# Reading a Helical Binder on a DUF3293 Domain

A single arginine stands out on this patch of the target. Its neighbours are mostly alanines, so it offers a rare positive charge on a surface that is otherwise small and greasy. Nearby lie two methionines and, at one edge, an aspartate. The target is a DUF3293 domain-containing protein from Pseudomonadota, and the binder is a helical minibinder of 63 residues. The structures here are computed models, and every change in binding is a prediction that no experiment has tested.

Target sequence: MASAIDAETLRAYRETHYRVLGDMPMTLRIDQPSAALAALHRALGVGCSAFITAANPFSQRCDDAANARRQLALAQDINALGLHAIEAAGEHPDNGWPAEPSFLVPGLPLAEARALGQTYQQNAVVWSGADAVPRLVLLR

Starting binder sequence: MTEAEKQYARAIKAIAELEAKYRETLKGDDPAERQFIKEEIEFLKRIAKRLEKKIAEERRRRQ

Modelled complex:
């Protein structure tokens, strides 16, 4: 099945370091198990998490103010679900682009992660289940 | 109990359970699984230490 997302963009998503910020920092990589994420899930009593953003819809660069407004709206939506948005950023190691503001959302089920990503015009979200392996989930 | 206290209790219980699981992996021949469990335990211990500090701060604010 062909995706509407070009191969270069998909490769960039897979190369990206998905950094969780704050007191318990960790870096997530697509298809690589994360002991730190598994530990976080156990401490919080959840079985999944999503790494999502509202910034740069369809990978089109927006200015910082527009992205900040989108991120605030996303955080409010996450909080309305009763969940906590942990500050995070997607950073590509080689291409020099600025870090993309994001959230790690422990406890967010896949269906809701897909719905939020679609609401904010994202090509993909990153979702981890019980195995603590971040998976790239294409929305297009 | 505060949310930090609940999280701390879960972390302590999980550490004990994972330490037992780690000992079971010593009977097998899967070094990647053994290393993963060890790293998970180490990260849980960092979470627990942070939670101890948070709990102490919360109790001081109550005074």
């Amino acid at each position: 099945m062909a995706s509407a997302i070009d191969a270069e963009t998909l490769r960039a998503y897979r190369e990206t370091h998905y950094r969780v910020l704050g007191d318990m920092p960790m870096t997530l990589r697509i298809d690589q198990p994360s002991a730190a994420l598994a530990a976080l899930h156990r401490a919080l009593g959840v079985g999944c998490s999503a790494f999502i953003t509202a910034a740069n819809p369809f990978s089109q660069r927006c200015d910082d103010a527009a992205n900040a407004r989108r991120q605030l709206a996303l955080a409010q939506d996450i909080n309305a679900l009763g969940l906590h948005a942990i500050e995070a950023a997607g950073e590509h190691p080689d291409n020099g682009w600025p870090a993309e503001p994001s959230f790690l959302v422990p406890g967010l089920p896949l269906a809701e992660a897909r719905a939020l990503g679609q609401t904010y015009q994202q090509n993909a979200v990153v979702w981890s289940g019980a195995d603590a392996v971040p998976r790239l989930v294409l929305l297009r | 109990m505060t949310e930090a206290e609940k999280q701390y209790a879960r972390a302590i219980k999980a550490i004990a359970e994972l330490e037992a699981k780690y000992r079971e992996t010593l009977k097998g021949d899967d070094p990647a699984e053994r290393q993963f469990i060890k790293e998970e335990i180490e990260f849980l211990k960092r979470i627990a230490k942070r939670l101890e500090k948070k709990i102490a701060e919360e109790r001081r604010r109550r005074q």

## The arginine and the helices around it

The arginine is target Arg42. In the starting model, binder residues Ala14 and Leu18 on helix 1 rest against it, while Glu40 on helix 2 forms a salt bridge with it. Further along helix 2, Phe36, Phe43, Leu44 and Ile47 cover the alanines and methionines, and Arg50 pairs with target Asp23. On helix 1, Gln7 and Arg10 reach target residues Ala43 to Gly45. This starting binder is the first parent sequence.

The first mutant carries Leu18Asn. Leu18 lies on helix 1, where its side chain rests against target Arg42. The mutant is predicted to bind far more weakly, and the parent sequence stays. The model offers no reliable placement for Asn18, so its contacts cannot be read. A likely reason is that asparagine is polar and gives up leucine's nonpolar surface.

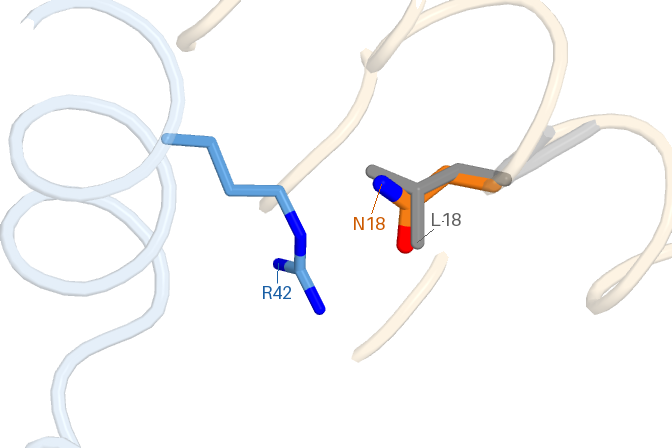
Leu18Asn modelled onto the parent pose, with the old side chain in gray, the new one in orange and target residue Arg42 in blue. Throughout, dashed lines are the polar contacts of just the one model drawn; the text counts only contacts that most of the models share.

The next mutant has Glu40Trp. Glu40, on helix 2, touches target Ala38 and Ala39 and holds Arg42 by both contact and salt bridge. The substitution is predicted to diminish binding sharply, so the parent sequence is kept. No trustworthy pose emerges for Trp40. Tryptophan has no negative charge to pair with Arg42, which probably matters here.

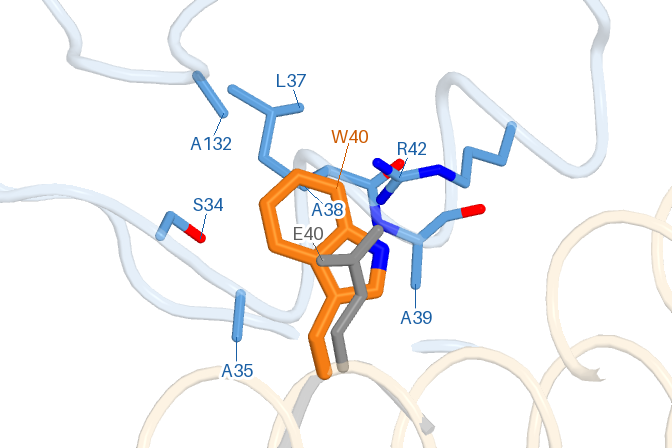
Glu40Trp modelled onto the parent pose, with target residues Ser34, Ala35, Leu37, Ala38, Ala39, Arg42 and Ala132.

Glu40Tyr changes the same binder residue, with the same contacts at stake: Ala38, Ala39 and the salt bridge to Arg42. Predicted binding is much weaker, and the parent sequence is unchanged. Where Tyr40 would settle is unclear from the model. Tyrosine is polar at its tip but normally uncharged, so the likely loss is again the charge pairing.

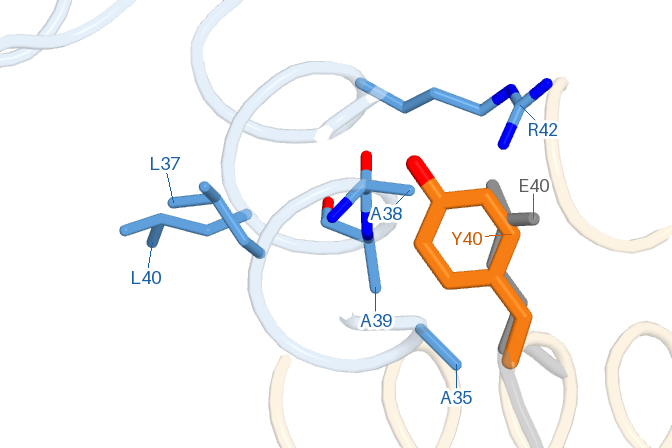
Glu40Tyr modelled onto the parent pose, with target residues Ala35, Leu37, Ala38, Ala39, Leu40 and Arg42.

## Both helices together

Ala14Arg + Phe36Ile + Phe43Val spans both helices. Ala14 rests on target Arg42; Phe36 covers Pro33, Ser34, Ala35 and Ala38; Phe43 sits against Met24, Met26, Ala36 and Ala39. This mutant is expected to reduce affinity by a large margin, and the parent sequence remains. None of the three new side chains is placed with confidence. One plausible factor is the positive charge of Arg14 near Arg42, though the three effects cannot be separated.

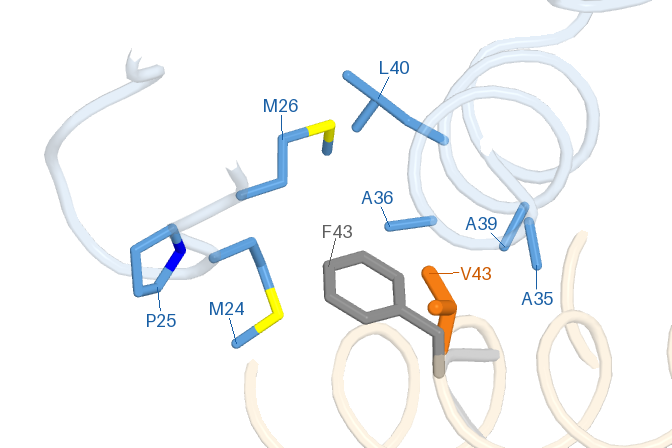
Phe43Val modelled onto the parent pose, with target residues Met24, Pro25, Met26, Ala35, Ala36, Ala39 and Leu40.

Arg10Ile + Glu39Met + Glu40Thr comes next. The side chain of Arg10 hydrogen-bonds to the backbone of target Ala43 and touches Gly45. Glu39 makes only slight contact with Ala35, while Glu40 has its contacts with Ala38, Ala39 and Arg42. Binding is predicted to weaken greatly, leaving the parent sequence in place. The new contacts are not resolved. Loss of the charge at position 40 may contribute, but the mutant does not show how much.

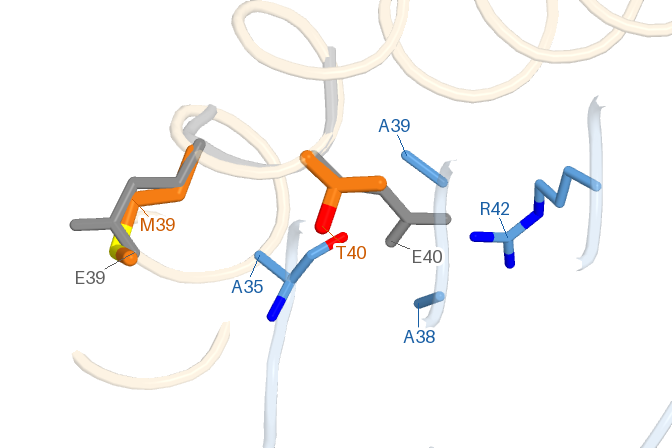
Glu40Thr and Glu39Met modelled onto the parent pose, with target residues Ala35, Ala38, Ala39 and Arg42.

In Ala14Met + Phe36Asn + Glu40Arg, the old residues are Ala14 against Arg42, Phe36 over the Pro33 to Ala38 stretch, and Glu40 in its salt bridge. The mutant is predicted to bind very much more weakly, and nothing is carried forward. The model commits to no position for the new residues. Arg40 would set like charge against target Arg42, a probable but not isolated cause.

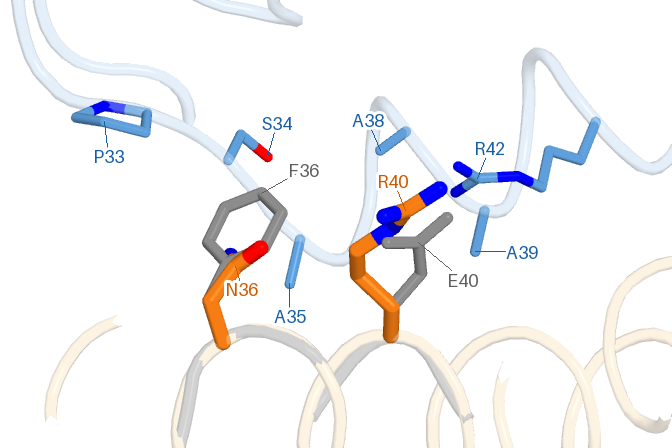
Glu40Arg and Phe36Asn modelled onto the parent pose, with target residues Pro33, Ser34, Ala35, Ala38, Ala39 and Arg42.

## The Ala35 edge

Glu39Gln is a single, gentle-looking substitution: similar size, but the negative charge is gone. Glu39 only just reaches target Ala35. Even so, the substitution is predicted to weaken binding severely, and the parent sequence holds. Gln39 has no dependable pose. The sparse contact of the old residue does not explain so large a drop.

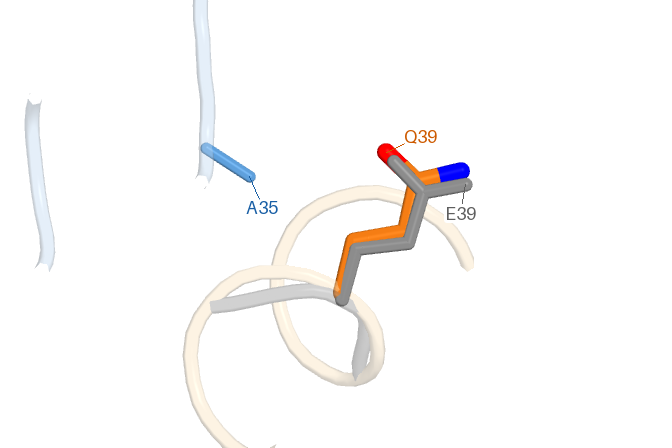
Glu39Gln modelled onto the parent pose, with target residue Ala35.

Ala14Ser + Glu39Tyr + Arg46Lys touches three lighter positions. Ala14 leans on target Arg42, Glu39 makes slight contact with Ala35, and Arg46 does the same with Met24. Affinity is expected to fall a long way, so the parent sequence stands. No new contacts can be assigned. Tyr39, like Gln39, lacks the glutamate's charge, but the contacts do not show why that should matter, and the other two substitutions may share the blame.

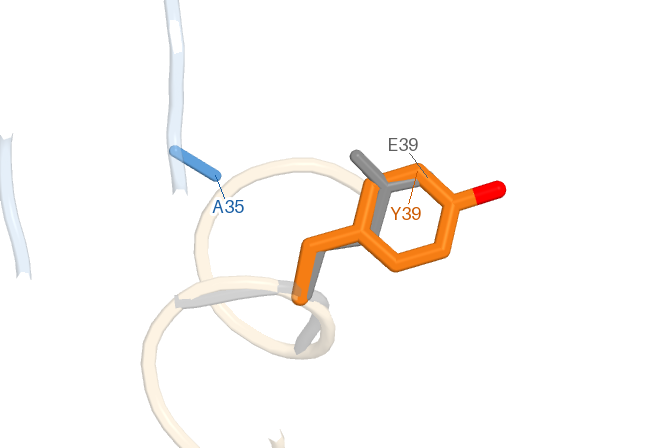
Glu39Tyr modelled onto the parent pose, with target residue Ala35.

## Glu40 and the methionine pocket

Glu40Ile returns to the residue that touches target Ala38 and Ala39 and bridges to Arg42. The isoleucine mutant is predicted to bind much less tightly, and the parent sequence is retained. Ile40 cannot be located with confidence. Isoleucine is nonpolar, which might suit the alanines, but it cannot answer the arginine's charge.

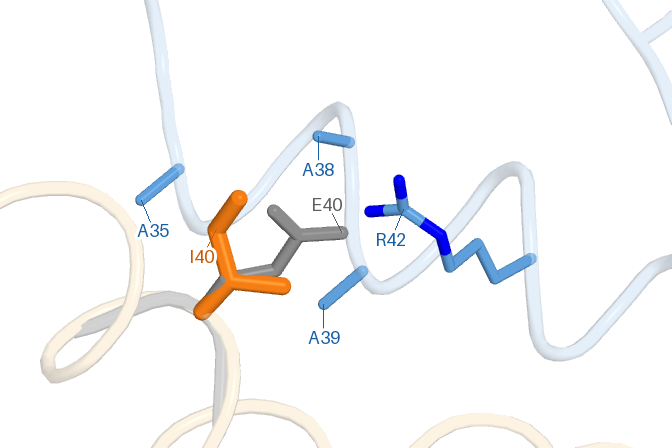
Glu40Ile modelled onto the parent pose, with target residues Ala35, Ala38, Ala39 and Arg42.

Arg10Ile + Phe36Leu + Phe43Tyr affects the hydrogen bond to the Ala43 backbone, the Phe36 contacts around Pro33 to Ala38, and the Phe43 contacts with Met24, Met26, Ala36 and Ala39. Predicted binding drops steeply, and the parent sequence persists. The new side chains have no settled positions. Isoleucine cannot make the hydrogen bond that Arg10's side chain made, which may be part of the cause.

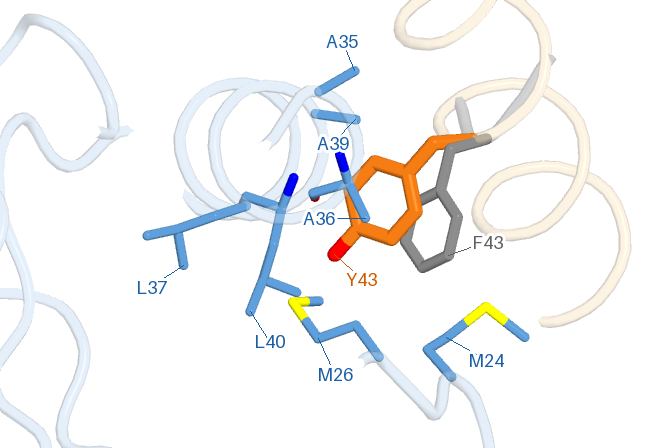
Phe43Tyr modelled onto the parent pose, with target residues Met24, Met26, Ala35, Ala36, Leu37, Ala39 and Leu40.

Phe36Lys + Glu39His + Glu40Ile lies entirely on helix 2. Phe36 covers Pro33, Ser34, Ala35 and Ala38, Glu39 just meets Ala35, and Glu40 bridges to Arg42. The mutant is predicted to diminish binding heavily; the parent sequence is untouched. Its interface is not defined well enough to describe. The absence of charge pairing at position 40 is a likely contributor, since Glu40Ile is costly by itself in the predictions.

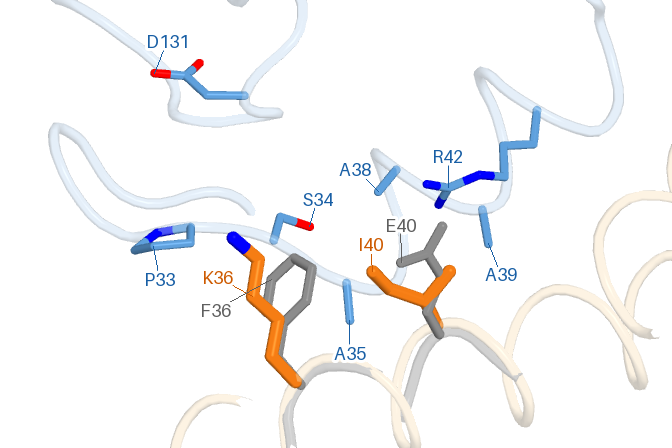
Glu40Ile and Phe36Lys modelled onto the parent pose, with target residues Pro33, Ser34, Ala35, Ala38, Ala39, Arg42 and Asp131.

Arg10Gln + Glu39His + Phe43Trp combines the Ala43 backbone hydrogen bond, the slight Ala35 contact and the Phe43 contacts with Met24, Met26, Ala36 and Ala39. Binding is predicted to be far weaker, and the parent sequence continues. None of the replacements has a clear pose. Tryptophan keeps the aromatic character but is larger than phenylalanine, so crowding is possible, though not isolated.

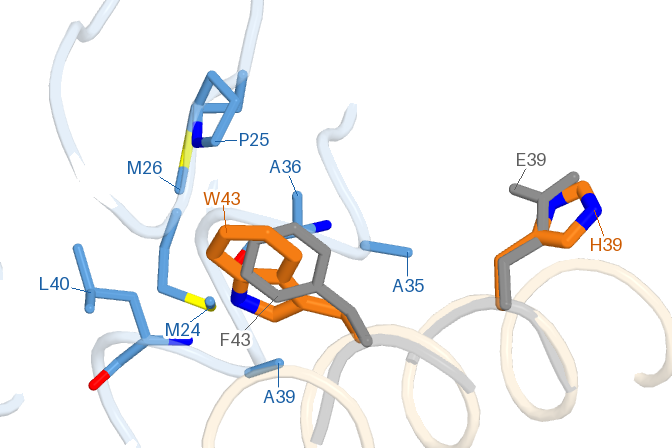
Phe43Trp and Glu39His modelled onto the parent pose, with target residues Met24, Pro25, Met26, Ala35, Ala36, Ala39 and Leu40.

## Position 36 and the shifted contacts

Phe36Gly removes the entire side chain that covers target Pro33, Ser34, Ala35 and Ala38. It is predicted to boost binding, and this mutant becomes the parent sequence. Gly36 makes only slight contact with Ala35. Elsewhere, Arg10 gains contacts with Ala43 and Leu44, and binder Glu17 forms a salt bridge with Arg42. That extra charge pairing may help offset the lost ring, but the contacts do not fully account for the gain.

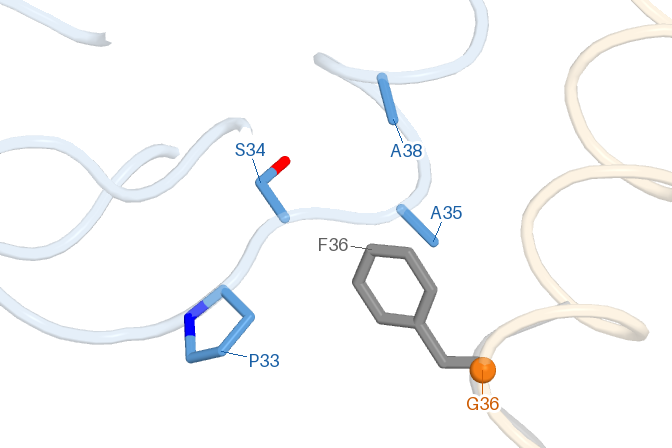
Phe36Gly, with target residues Pro33, Ser34, Ala35 and Ala38.

Glu40Ala is made in this Gly36 background, where Glu40 still touches target Ala38 and Ala39 and pairs with Arg42. The substitution is predicted to reduce affinity drastically, so the Gly36 parent sequence stays. Ala40 has no confident placement. Alanine is small and uncharged, and the missing partner for Arg42 is the likely problem.

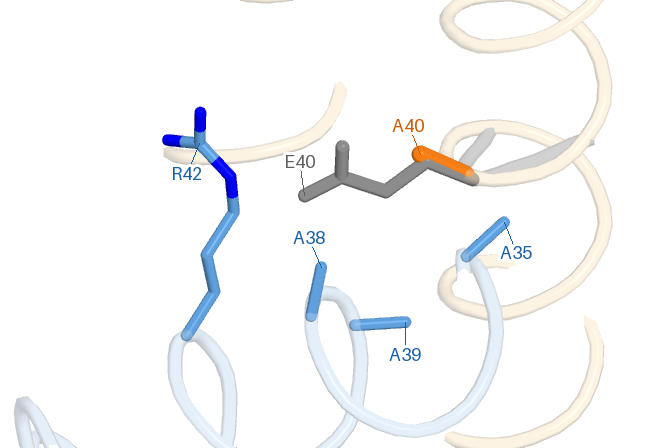
Glu40Ala modelled onto the parent pose, with target residues Ala35, Ala38, Ala39 and Arg42.

Arg10Tyr + Glu39Arg + Arg50Lys follows. Arg10 now touches target Ala43, Leu44 and Gly45 as well as bonding to the Ala43 backbone; Glu39 has its slight Ala35 contact; Arg50 pairs with Asp23. Predicted binding is much weaker, and the parent sequence is kept. The model leaves the new contacts undetermined. Lysine retains the positive charge at position 50, so charge there is not an obvious culprit, and the mutant does not say which substitution is.

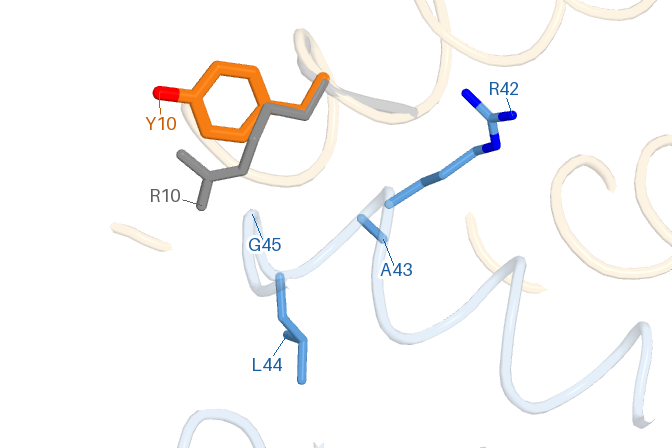
Arg10Tyr modelled onto the parent pose, with target residues Arg42, Ala43, Leu44 and Gly45.

Leu44Ser alters a helix 2 residue that rests on target Ala39 and Arg42. The mutant is predicted to bind far less tightly, with no change to the parent sequence. Ser44 is not reliably placed. Serine is smaller and polar, so lost nonpolar contact is a reasonable inference.

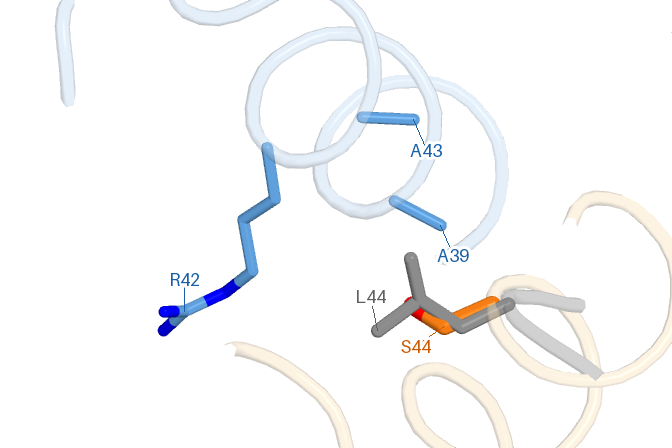
Leu44Ser modelled onto the parent pose, with target residues Ala39, Arg42 and Ala43.

## The Asp23 end

Lys21Leu + Gly36Phe + Arg50Tyr starts from three different situations. Lys21 has no steady target contact, Gly36 only just meets Ala35, and Arg50 touches Asp23 and forms a salt bridge with it. Together the substitutions are predicted to strengthen binding, and all three are carried forward. Phe36 again covers Pro33, Ser34, Ala35 and Ala38. Tyr50 hydrogen-bonds to Asp23 and also touches Met24, while Leu21 still has no steady contact. Glu40 regains its contact along Arg42, and the Glu17 salt bridge disappears. Tyrosine's mix of polar group and aromatic ring plausibly suits Asp23 beside Met24, but the gain belongs to the trio.

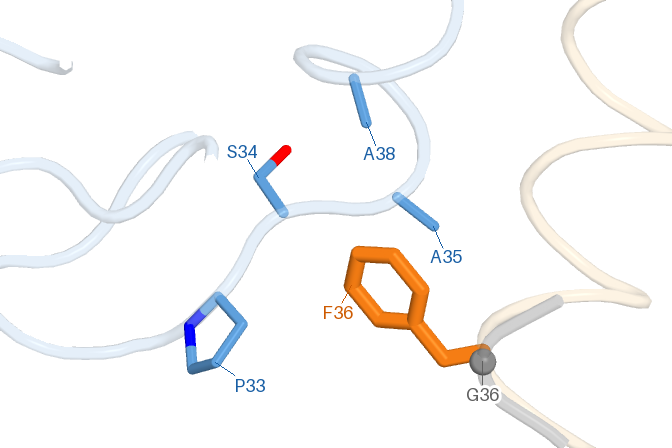
Gly36Phe, with target residues Pro33, Ser34, Ala35 and Ala38.

Glu40Phe + Arg46Tyr + Tyr50Phe is built on that new parent sequence. Glu40 touches target Ala38, Ala39 and Arg42 and bridges to the arginine, Arg46 has slight contact with Met24, and Tyr50 holds Asp23 and Met24. The mutant is predicted to weaken binding profoundly, and the parent sequence remains. No reliable contacts can be given. Phenylalanine at position 40 removes the charge that pairs with Arg42, a likely factor among three.

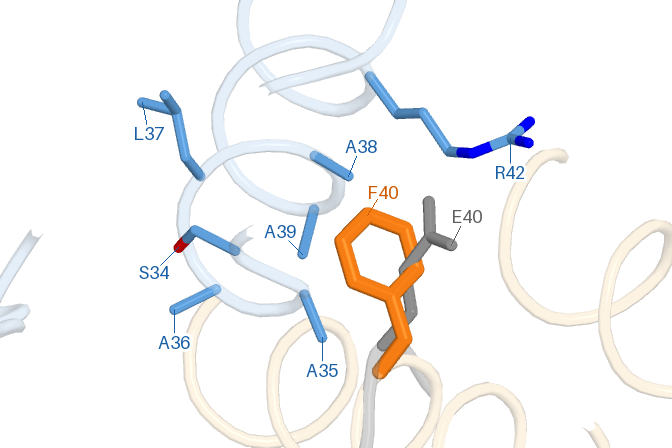
Glu40Phe modelled onto the parent pose, with target residues Ser34, Ala35, Ala36, Leu37, Ala38, Ala39 and Arg42.

The overall best is therefore the parent sequence with Leu21, Phe36 and Tyr50. It differs from the starting binder only by Lys21Leu and Arg50Tyr, and is predicted to bind far more tightly.

Final binder sequence: MTEAEKQYARAIKAIAELEALYRETLKGDDPAERQFIKEEIEFLKRIAKYLEKKIAEERRRRQ

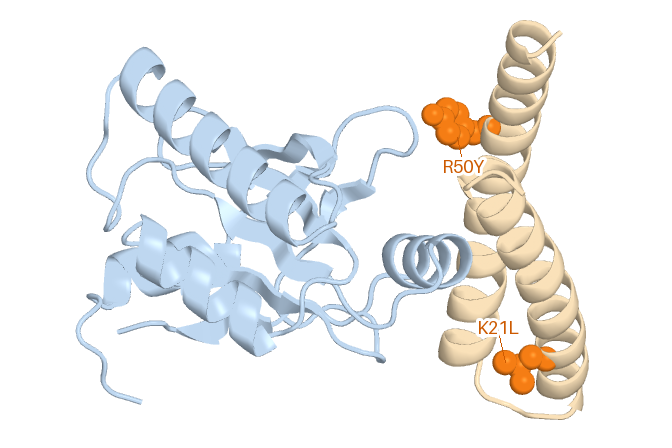
The whole final complex, with the target in pale blue, the binder in pale orange and the side chains that differ from the start, Leu21 and Tyr50, as orange spheres.

## What this target wants from a binder

The predictions speak most clearly at position 40. They favor glutamate facing target Arg42: every replacement tried there is predicted to cost much affinity, four of them as single substitutions. Aromatic, aliphatic, small and positively charged side chains all fare badly.

Nonpolar leucine is favored at 18 and 44, where a single polar replacement is costly each time. Glu39 also looks worth keeping, although its contacts do not say why.

Elsewhere the advice is softer. Phe43 suits the methionine and alanine pocket, and Arg10 suits the Ala43 backbone, but their replacements were tested only in combinations. The same holds for Ala14, beside Arg42, where small is the safe choice. At position 50, tyrosine can engage both Asp23 and Met24, yet its share of the predicted gain is unproven, as is that of Leu21. Position 36 is the puzzle: glycine is predicted to beat phenylalanine alone, while phenylalanine returns in the best combination. Its large contact area should not be mistaken for proof that it is essential.